User: The target is the acyl carrier protein of Falseniella ignava: MNENSETYTVVRDMIVERFGVEEEKVAPSMTFDDLGADSLDVVELVMDIEDRFDIQFDDDRIGELNNIADAIDYIEELKGA
The starting antibody Fv, numbered sequentially along each chain, is: VH: QVQLVQSGAEVKKPGSSVKVSCKASGGSFRYSAVSWVRQAPGQGLEWMGWIFPSKGETNYAQKFQGRVIITADESSNTAYMELNSLKSEDTAVYYCAKSVAFYFPGISRPSPIIQLIWGQGTMVTVSS VL: DIVLTQTPLSLPVSLGDQASISCRSSQSLLDSNGNNVLHWYLQKPGQSPKLLIYKASRRLSGVPDRFSGSGSGTDFTLKISRVEAEDLGVYFCSQSLEYYPITFGAGTKLELK

Computed backbone of the complex, before any changes:
């Protein structure tokens, strides 16, 4: 995962907007628990991502994502398909 | 997108029972609770109960305890609400609603049960 | 059961007005994780309810930013900065603090003057 990537920057900005965290505190290793996210928060973030990148996440794969880096890697996988 | 499609309107006599179905399309009830909420004509929303299909757990509002049975069939992605001993005051639109369940792998915080996606509603009319 | 009291019950507006709807809870809706477990729904005429705001202040994806939720503990507010025709209908607050029973406010009808 490249934290200087365009995908990372877009997702970081989404996280800042949704969770009200400081931009400089968002990092690829952050877990959804670090963000104070529950299952609904994650579903909502995924919907925003799907709309922004014109992709569709698999529900089973969403459950396997543990941190922001995992999400970025999955987005890049889906964009390459 | 997940959509919930409910069975059609019913006209029932007092003392009978009704069973309303709620089928998920474009997704499943995995990781979800399914709530049933009714709305009498011109009135507000009244929660009846929910089921968490993956755990087989149900909880009912005290008002409906003993009269309502909520079930789910995971193989068909369908939830059901059965209301027994119908009275005229049971005339209402009955909604199913899917929430995000409080279990989601990779997330340790349970989520509140929040009705995210609603079915179109099923009118049940109880009259003599 | 937790009682939610909405005010006003009817809110006549002109298009473009700011609207403000209050929901007061009989007990604190702050959970052990620091969340206010209070949600807002809109039911447009002839339609099912739709979630707008969850956990007091978080907008559901696709909800316009003219909708904002605020408040904590027992007092919550939904604001619409500029009412549009598509915003007309009945607004319900709801709580799910202890997962059950789930309760709703009586509703606030947003309608044209």
């Amino acid at each position: 995962m490249n934290e200087n990537s365009e995908t990372y920057t877009v997702v970081r900005d989404m996280i800042v907007e949704r969770f009200g965290v400081e931009e400089e505190k968002v990092a690829p290793s952050m877990t959804f628990d670090d963000l104070g996210a529950d299952s609904l928060d994650v579903v909502e973030l995924v919907m925003d991502i799907e709309d922004r990148f014109d992709i569709q996440f698999d529900d089973d794969r969403i459950g396997e994502l543990n941190n922001i880096a995992d999400a970025i890697d999955y987005i890049e996988e889906l964009k390459g398909a | 997108q997940v959509q919930l499609v409910q069975s059609g309107a019913e006209v029932k006599k007092p003392g009978s029972s009704v069973k309303v179905s709620c089928k998920a399309s474009g997704g499943s009830f995995r990781y979800s609770a399914v709530s049933w909420v009714r709305q009498a004509p011109g009135q507000g929303l009244e929660w009846m109960g929910w089921i968490f299909p993956s755990k087989g757990e149900t909880n009912y509002a005290q008002k409906f305890q003993g009269r309502v049975i909520i079930t789910a069939d995971e193989s068909s992605n369908t939830a059901y609400m059965e209301l027994n001993s119908l009275k005229s005051e049971d005339t209402a639109v009955y909604y199913c609603a899917k929430s995000v369940a409080f279990y989601f792998p990779g997330i340790s915080r349970p989520s509140p049960i929040i009705q995210l996606i609603w079915g179109q509603g099923t009118m049940v009319t109880v009259s003599s | 059961d937790i009682v939610l009291t909405q005010t006003p019950l009817s809110l006549p507006v002109s298009l473009g007005d700011q609207a403000s709807i209050s929901c007061r809870s009989s007990q604190s809706l702050l959970d052990s994780n620091g969340n206010n477990v209070l949600h807002w729904y809109l039911q447009k005429p002839g339609q099912s309810p739709k979630l707008l705001i969850y956990k007091a202040s978080r907008r559901l994806s696709g909800v316009p930013d003219r909708f904002s939720g605020s408040g904590s503990g027992t007092d919550f507010t939904l604001k619409i900065s500029r009412v549009e025709a598509e915003d007309l209908g009945v607004y319900f607050c709801s709580q799910s603090l202890e997962y059950y029973p789930i309760t709703f406010g009586a509703g606030t009808k947003l309608e044209l003057k």

Advisor: Every structure and binding outcome here comes from a model, and none is measured.

User: Is binding to the target preserved in the heavy-chain R109→K mutant?

Advisor: Yes, it is predicted to be essentially preserved. The parent has no reliable pose, while the mutant's lysine, in CDR-H3, only grazes the target's G36, A37, D38 and S39. The swap conserves the positive charge, which may be why little changes. The starting design remains the parent.

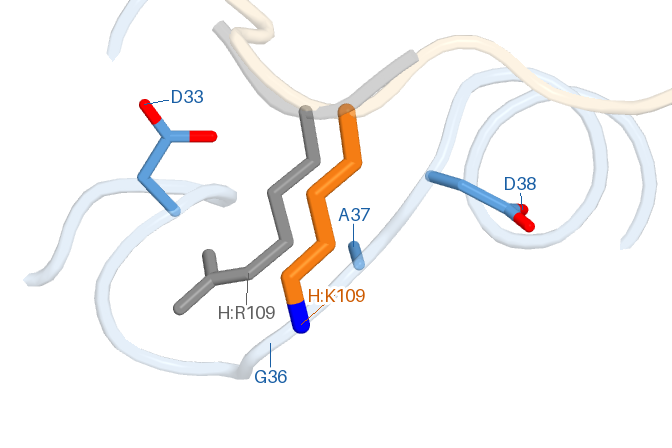
Heavy-chain R109→K is shown with target D33, G36, A37 and D38, the old side chain in gray, the new one in orange and the target residues in blue. Dashes in these pictures mark polar contacts in a single prediction; the description keeps to bonds found in a majority of the models.

User: Do heavy-chain P105→A, S108→G, I114→L and Q115→L together improve or worsen binding?

Advisor: They worsen predicted binding and are dropped. Losing a proline and gaining a glycine could loosen CDR-H3, but neither design is placed firmly enough for contacts to explain the result.

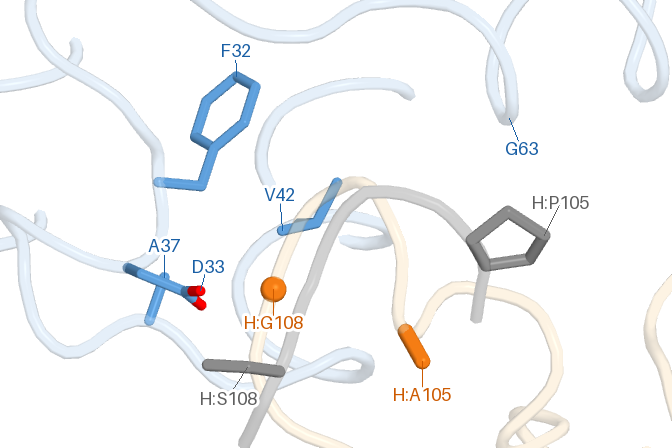
Heavy-chain P105→A and S108→G are shown with target F32, D33, A37, V42 and G63.

User: Light-chain L60→F: keep or toss, binding-wise?

Advisor: Either. Predicted binding is about the same, so the parent stays. This CDR-L2 position trades one hydrophobic side chain for a larger, aromatic one, and the pose remains uncertain.

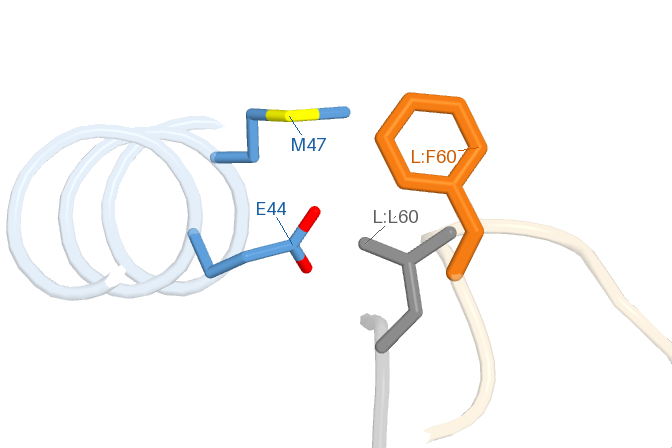
Light-chain L60→F is shown with target E44 and M47.

User: Is binding preserved with heavy-chain A101→D, S108→Y and S111→D plus light-chain Y54→L?

Advisor: No, it is predicted to fall, so none is kept. Two more aspartates in CDR-H3 might be repelled by this acidic target. With four mutations and no dependable pose before or after, that is only a guess.

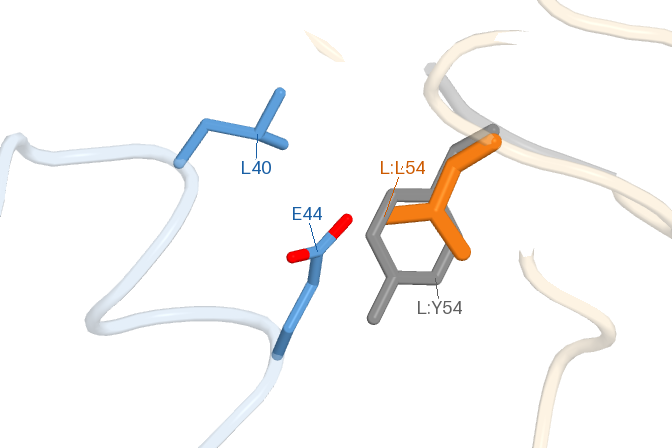
Light-chain Y54→L is shown with target L40 and E44, with the parent overlaid on the mutant's pose.

User: Can you tell me whether heavy-chain R109→Y with I114→V improves or worsens binding?

Advisor: Neither; the pair looks neutral in the model, and the parent stays. CDR-H3 loses a charge and a methyl group, but there is still no settled pose from which to read contacts.

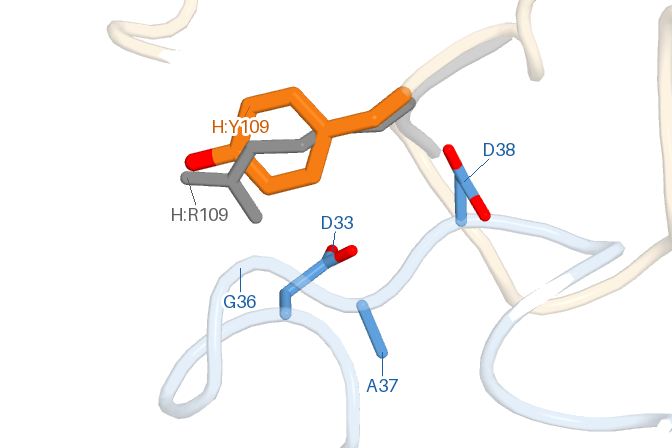
Heavy-chain R109→Y is shown with target D33, G36, A37 and D38.

User: Light-chain R58→Y with S61→L: keep or toss?

Advisor: Either, as computed binding hardly moves. Making CDR-L2 more hydrophobic at these positions leaves the antibody's placement unresolved, and neither mutation is carried forward.

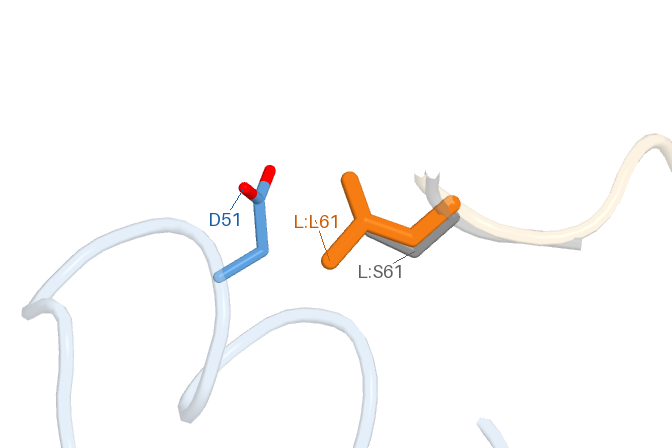
Light-chain S61→L is shown with target D51, with the parent overlaid on the mutant's pose.

User: Is binding preserved in the light-chain L60→S mutant?

Advisor: Preserved and improved, by prediction. The antibody now takes a defined pose, in which this CDR-L2 serine hydrogen-bonds to E44 on a target helix. A small hydroxyl donor probably suits that carboxylate better than leucine or phenylalanine, whose side chains cannot make the bond. This mutant becomes the parent.

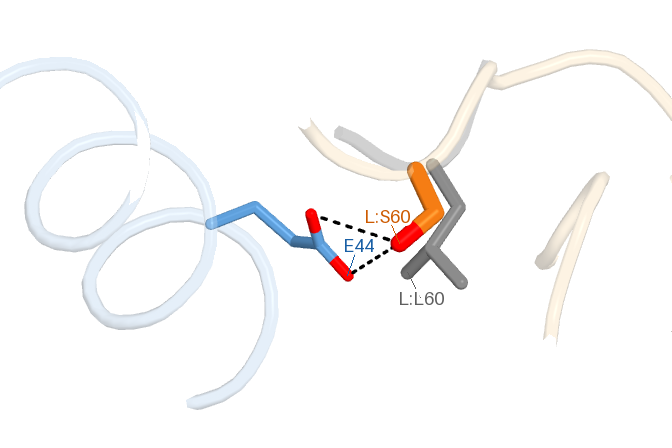
Light-chain L60→S is shown with target E44.

User: Does heavy-chain S111→Q improve or worsen binding?

Advisor: It worsens predicted binding sharply and is dropped. The parent's serine, in CDR-H3, nestles against target D38, S39 and L40, whereas the mutant has no reliable pose. The longer glutamine may be hard to accommodate in the loop as it stands in this parent.

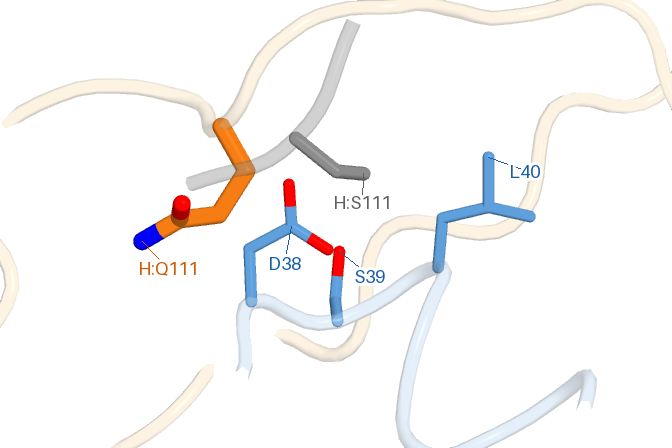
Heavy-chain S111→Q is shown with target D38, S39 and L40.

User: Heavy-chain S111→I: keep or toss?

Advisor: Toss; modelled binding worsens. Isoleucine still rests on target S39 but gives up D38 and L40. Heavy-chain F104 and I107 gain packing against target V42 and F32, respectively. However, heavy-chain G26 loses its backbone hydrogen bond to target Q56, and heavy-chain R30 loses its salt bridge and packing with target D60. The branched side chain seems to shift the fit well beyond its own position.

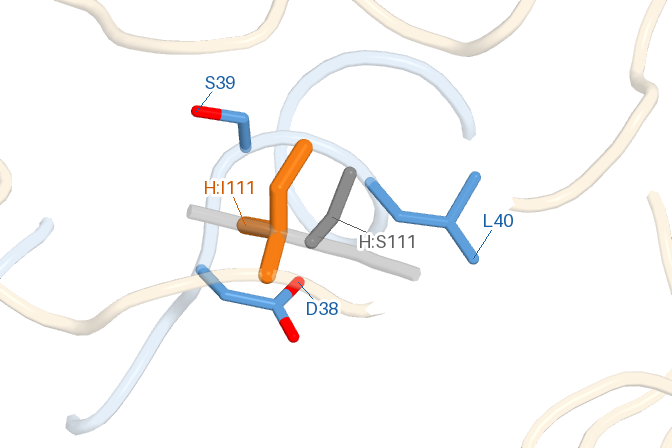
Heavy-chain S111→I is shown with target D38, S39 and L40.

User: Is binding preserved with heavy-chain A101→R and P112→V?

Advisor: No, the prediction is weaker, so the parent stays. The original alanine and proline, both in CDR-H3, only brush target S39 and D38, respectively. The mutant cannot be placed with confidence, so contacts neither explain the loss nor single out one mutation.

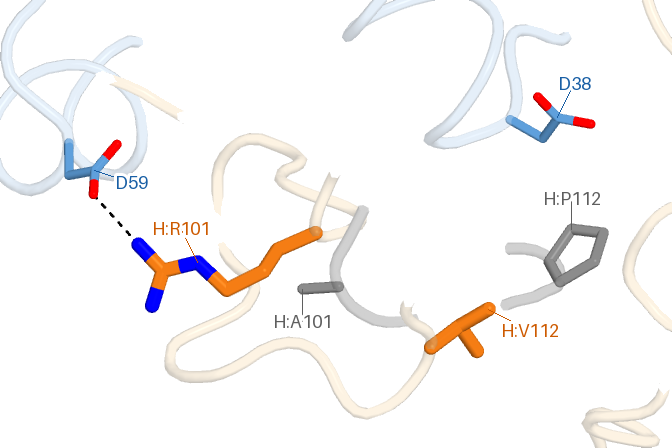
Heavy-chain A101→R and P112→V are shown with target D38 and D59.

User: Can you tell me whether light-chain S60→A improves or worsens binding?

Advisor: It worsens it in the model, so serine stays. Alanine cannot make the hydrogen bond to target E44 and only skims E44 and R18. Heavy-chain R30 also loses its packing against target D60. Since alanine is small too, the comparison suggests that serine's hydroxyl matters beyond its size.

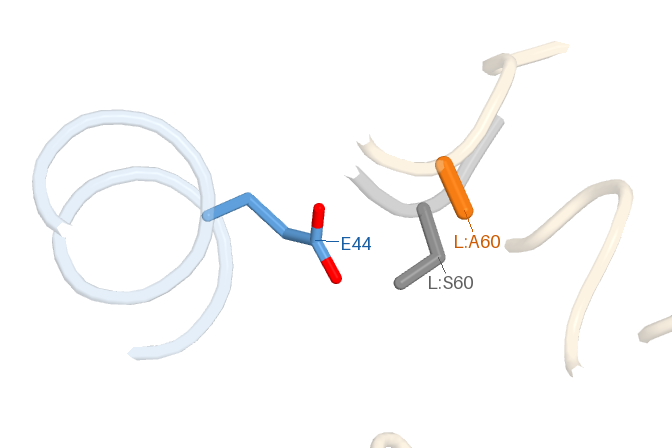
Light-chain S60→A is shown with target E44.

User: Heavy-chain S28→F: keep or toss?

Advisor: Either. Predicted binding is essentially unaffected, and the parent stays. The CDR-H1 serine hardly reaches target D59, while phenylalanine lies against target V43 and I62 and hydrogen-bonds to D59 through its backbone. Light-chain R59 also gains a salt bridge to target E17. Losses may cancel these gains: heavy-chain G26 no longer bonds to target Q56, nor does heavy-chain R30 pack against target D60.

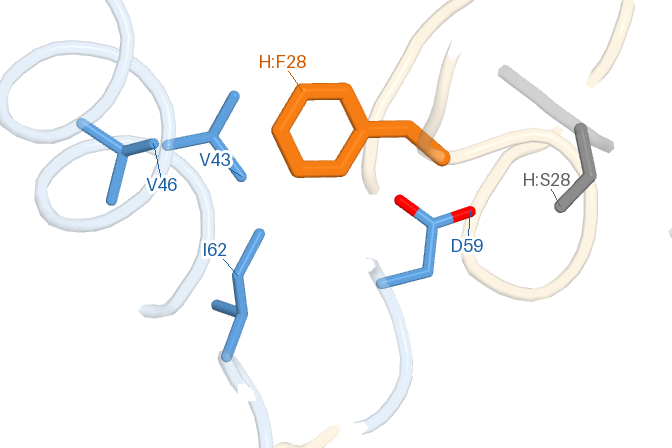
Heavy-chain S28→F is shown with target V43, V46, D59 and I62, with the parent overlaid on the mutant's pose.

User: Is binding preserved with heavy-chain R109→Y and light-chain Y54→K?

Advisor: No, computed binding is reduced, and both are dropped. In the parent, heavy-chain R109 holds target D33 by a salt bridge and a hydrogen bond to its backbone, and leans on G36 and D38. Light-chain Y54, a framework residue, hydrogen-bonds to target R18 and D41 and sits against L40 and E44. The mutant has no dependable pose, and losing either well-connected residue could be responsible.

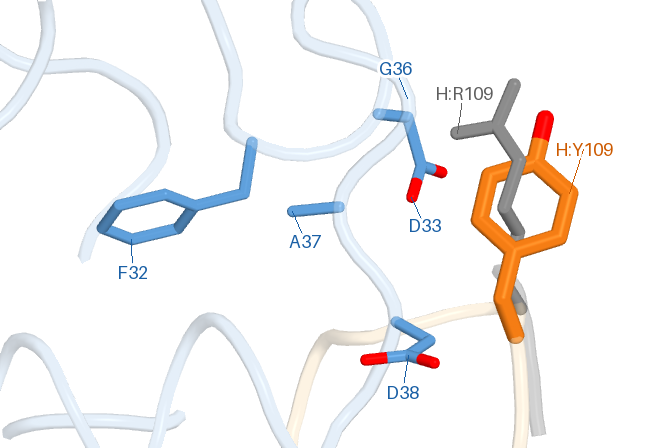
Heavy-chain R109→Y is shown with target F32, D33, G36, A37 and D38.

User: Do heavy-chain V100→A and I114→V improve or worsen binding?

Advisor: They improve predicted binding, making this mutant the parent. Both CDR-H3 side chains shrink yet stay against target L40, and the alanine retains target V43 while letting go of S39. Light-chain R59 gains a salt bridge to target E17, while heavy-chain G26 loses its bond to target Q56 and heavy-chain R30 its packing with target D60. Smaller hydrophobic groups may let the loop settle better around target L40, though neither mutation can be credited alone.

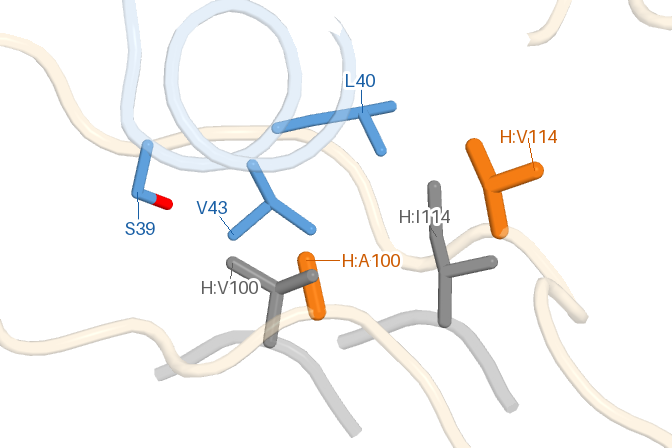
Heavy-chain V100→A and I114→V are shown with target S39, L40 and V43.

User: Heavy-chain G106→I with light-chain Y54→L: keep or toss?

Advisor: Toss; binding is predicted to be much worse. In CDR-H3, isoleucine exchanges glycine's faint contact with target D33 for packing against target L65. The light-chain leucine still meets target L40 but loses tyrosine's hydrogen bonds to R18 and D41 and its contact with E44. The salt bridge from light-chain R59 to target E17 also goes, as does the packing of light-chain S61 against target M47. Losing the tyrosine is a plausible cause, but replacing a flexible glycine may hurt too.

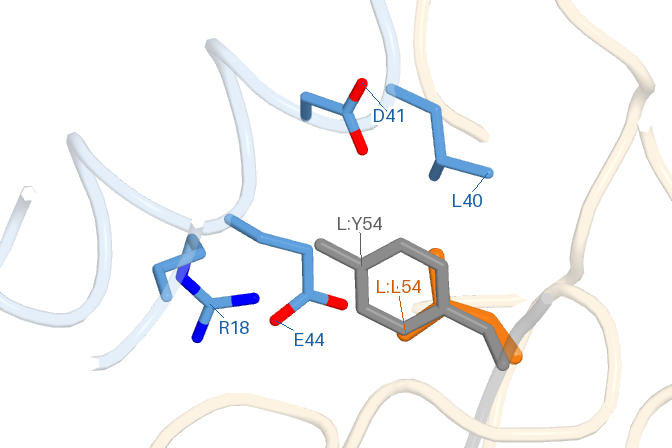
Light-chain Y54→L is shown with target R18, L40, D41 and E44.

User: Is binding preserved with heavy-chain S111→Q and P112→V?

Advisor: Preserved and improved in the prediction, so this becomes the parent. Glutamine keeps serine's contact with target L40 but not its packing against D38 or its hydrogen bond to S39. Heavy-chain A101 also loses a backbone bond to target S39. In return, valine makes a backbone hydrogen bond to target D38, which proline only grazed.

Unlike proline, valine has a backbone NH and more freedom to turn, which may help the loop accommodate glutamine. Both mutations appear in earlier mutants that fare worse, so context seems decisive, whether that means their pairing or the smaller residues now at heavy-chain 100 and 114.

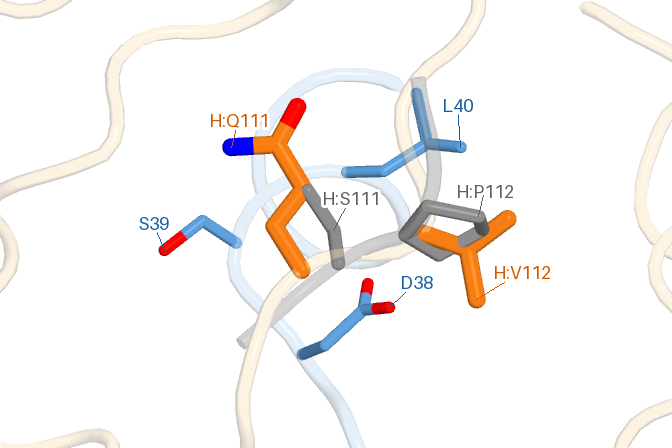
Heavy-chain S111→Q and P112→V are shown with target D38, S39 and L40.

User: Do heavy-chain G27→R, F52→I and A101→R plus light-chain Y100→P improve or worsen binding?

Advisor: They improve modelled binding, and all four enter the parent. In CDR-H1, where glycine scarcely met target D59, heavy-chain R27 forms salt bridges with target E50 and D59, lies against D59 and hydrogen-bonds to the backbone of F57. Heavy-chain R101 replaces alanine's light contacts with target S39 and V43 with a backbone hydrogen bond to S39, and heavy-chain Q111 now bonds to that serine too.

Heavy-chain 52 in CDR-H2 and light-chain 100 in CDR-L3 make no lasting target contact before or after. The new charge pairing is an attractive explanation, but no mutant isolates it.

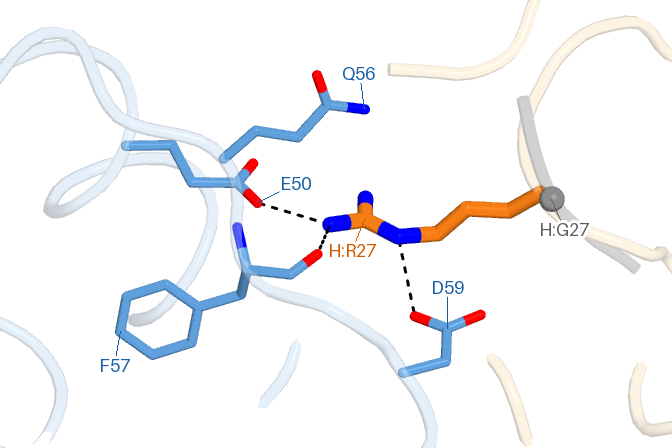
Heavy-chain G27→R is shown with target E50, Q56, F57 and D59.

User: Heavy-chain L116→G: keep or toss?

Advisor: Toss; predicted binding worsens. This CDR-H3 leucine lightly touches target V43, E44 and M47, and glycine makes no consistent contact. Such faint contacts may not explain the whole loss; glycine could also leave the loop less well supported.

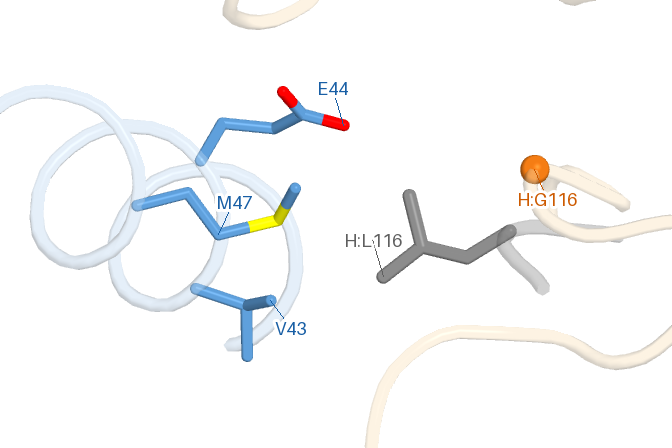
Heavy-chain L116→G is shown with target V43, E44 and M47.

User: Which design comes out best overall?

Advisor: The current parent, which has a confidently modelled interface and is predicted to bind far better than the start. It carries heavy-chain G27→R, F52→I, V100→A, A101→R, S111→Q, P112→V and I114→V, with light-chain L60→S and Y100→P.

Its sequence is: VH: QVQLVQSGAEVKKPGSSVKVSCKASGRSFRYSAVSWVRQAPGQGLEWMGWIIPSKGETNYAQKFQGRVIITADESSNTAYMELNSLKSEDTAVYYCAKSARFYFPGISRPQVIVQLIWGQGTMVTVSS VL: DIVLTQTPLSLPVSLGDQASISCRSSQSLLDSNGNNVLHWYLQKPGQSPKLLIYKASRRSSGVPDRFSGSGSGTDFTLKISRVEAEDLGVYFCSQSLEYPPITFGAGTKLELK

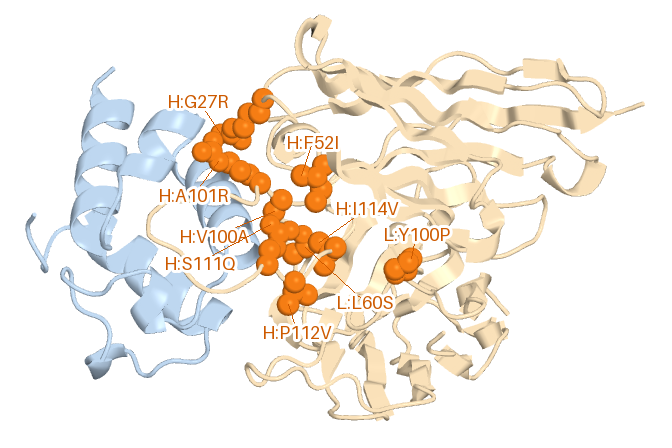
The whole final complex is shown with the target in pale blue, the antibody in pale orange and the side chains that differ from the start as orange spheres.

User: What does this target want from a binder?

Advisor: The predictions favor positive charges and hydrogen-bond donors facing its acidic residues. Heavy-chain R27 pairs with target E50 and D59, and heavy-chain R109 with target D33. Light-chain K55, R58 and R59 between them engage target D38, D41 and E17. Hydroxyls fit alongside: light-chain Y54 at target R18 and D41, light-chain S61 at target D48, and light-chain S60 at target E44, the preference best supported by single mutations.

For the target's hydrophobic patch, the predictions favor compact heavy-chain A100 and V114 against target L40, with the larger heavy-chain F104 and I107 covering target F32, V42, V43 and I62. Heavy-chain R101, S108, Q111 and V112 add hydrogen bonds to target D33, D38 and S39, largely through the antibody's backbone.

The predictions argue against nonpolar residues at light-chain 60, glycine at heavy-chain 116, and enlarging heavy-chain 111 without accompanying loop changes. Replacing light-chain Y54 or adding acidic residues to CDR-H3 also looks unfavorable, though that evidence comes only from combined mutations.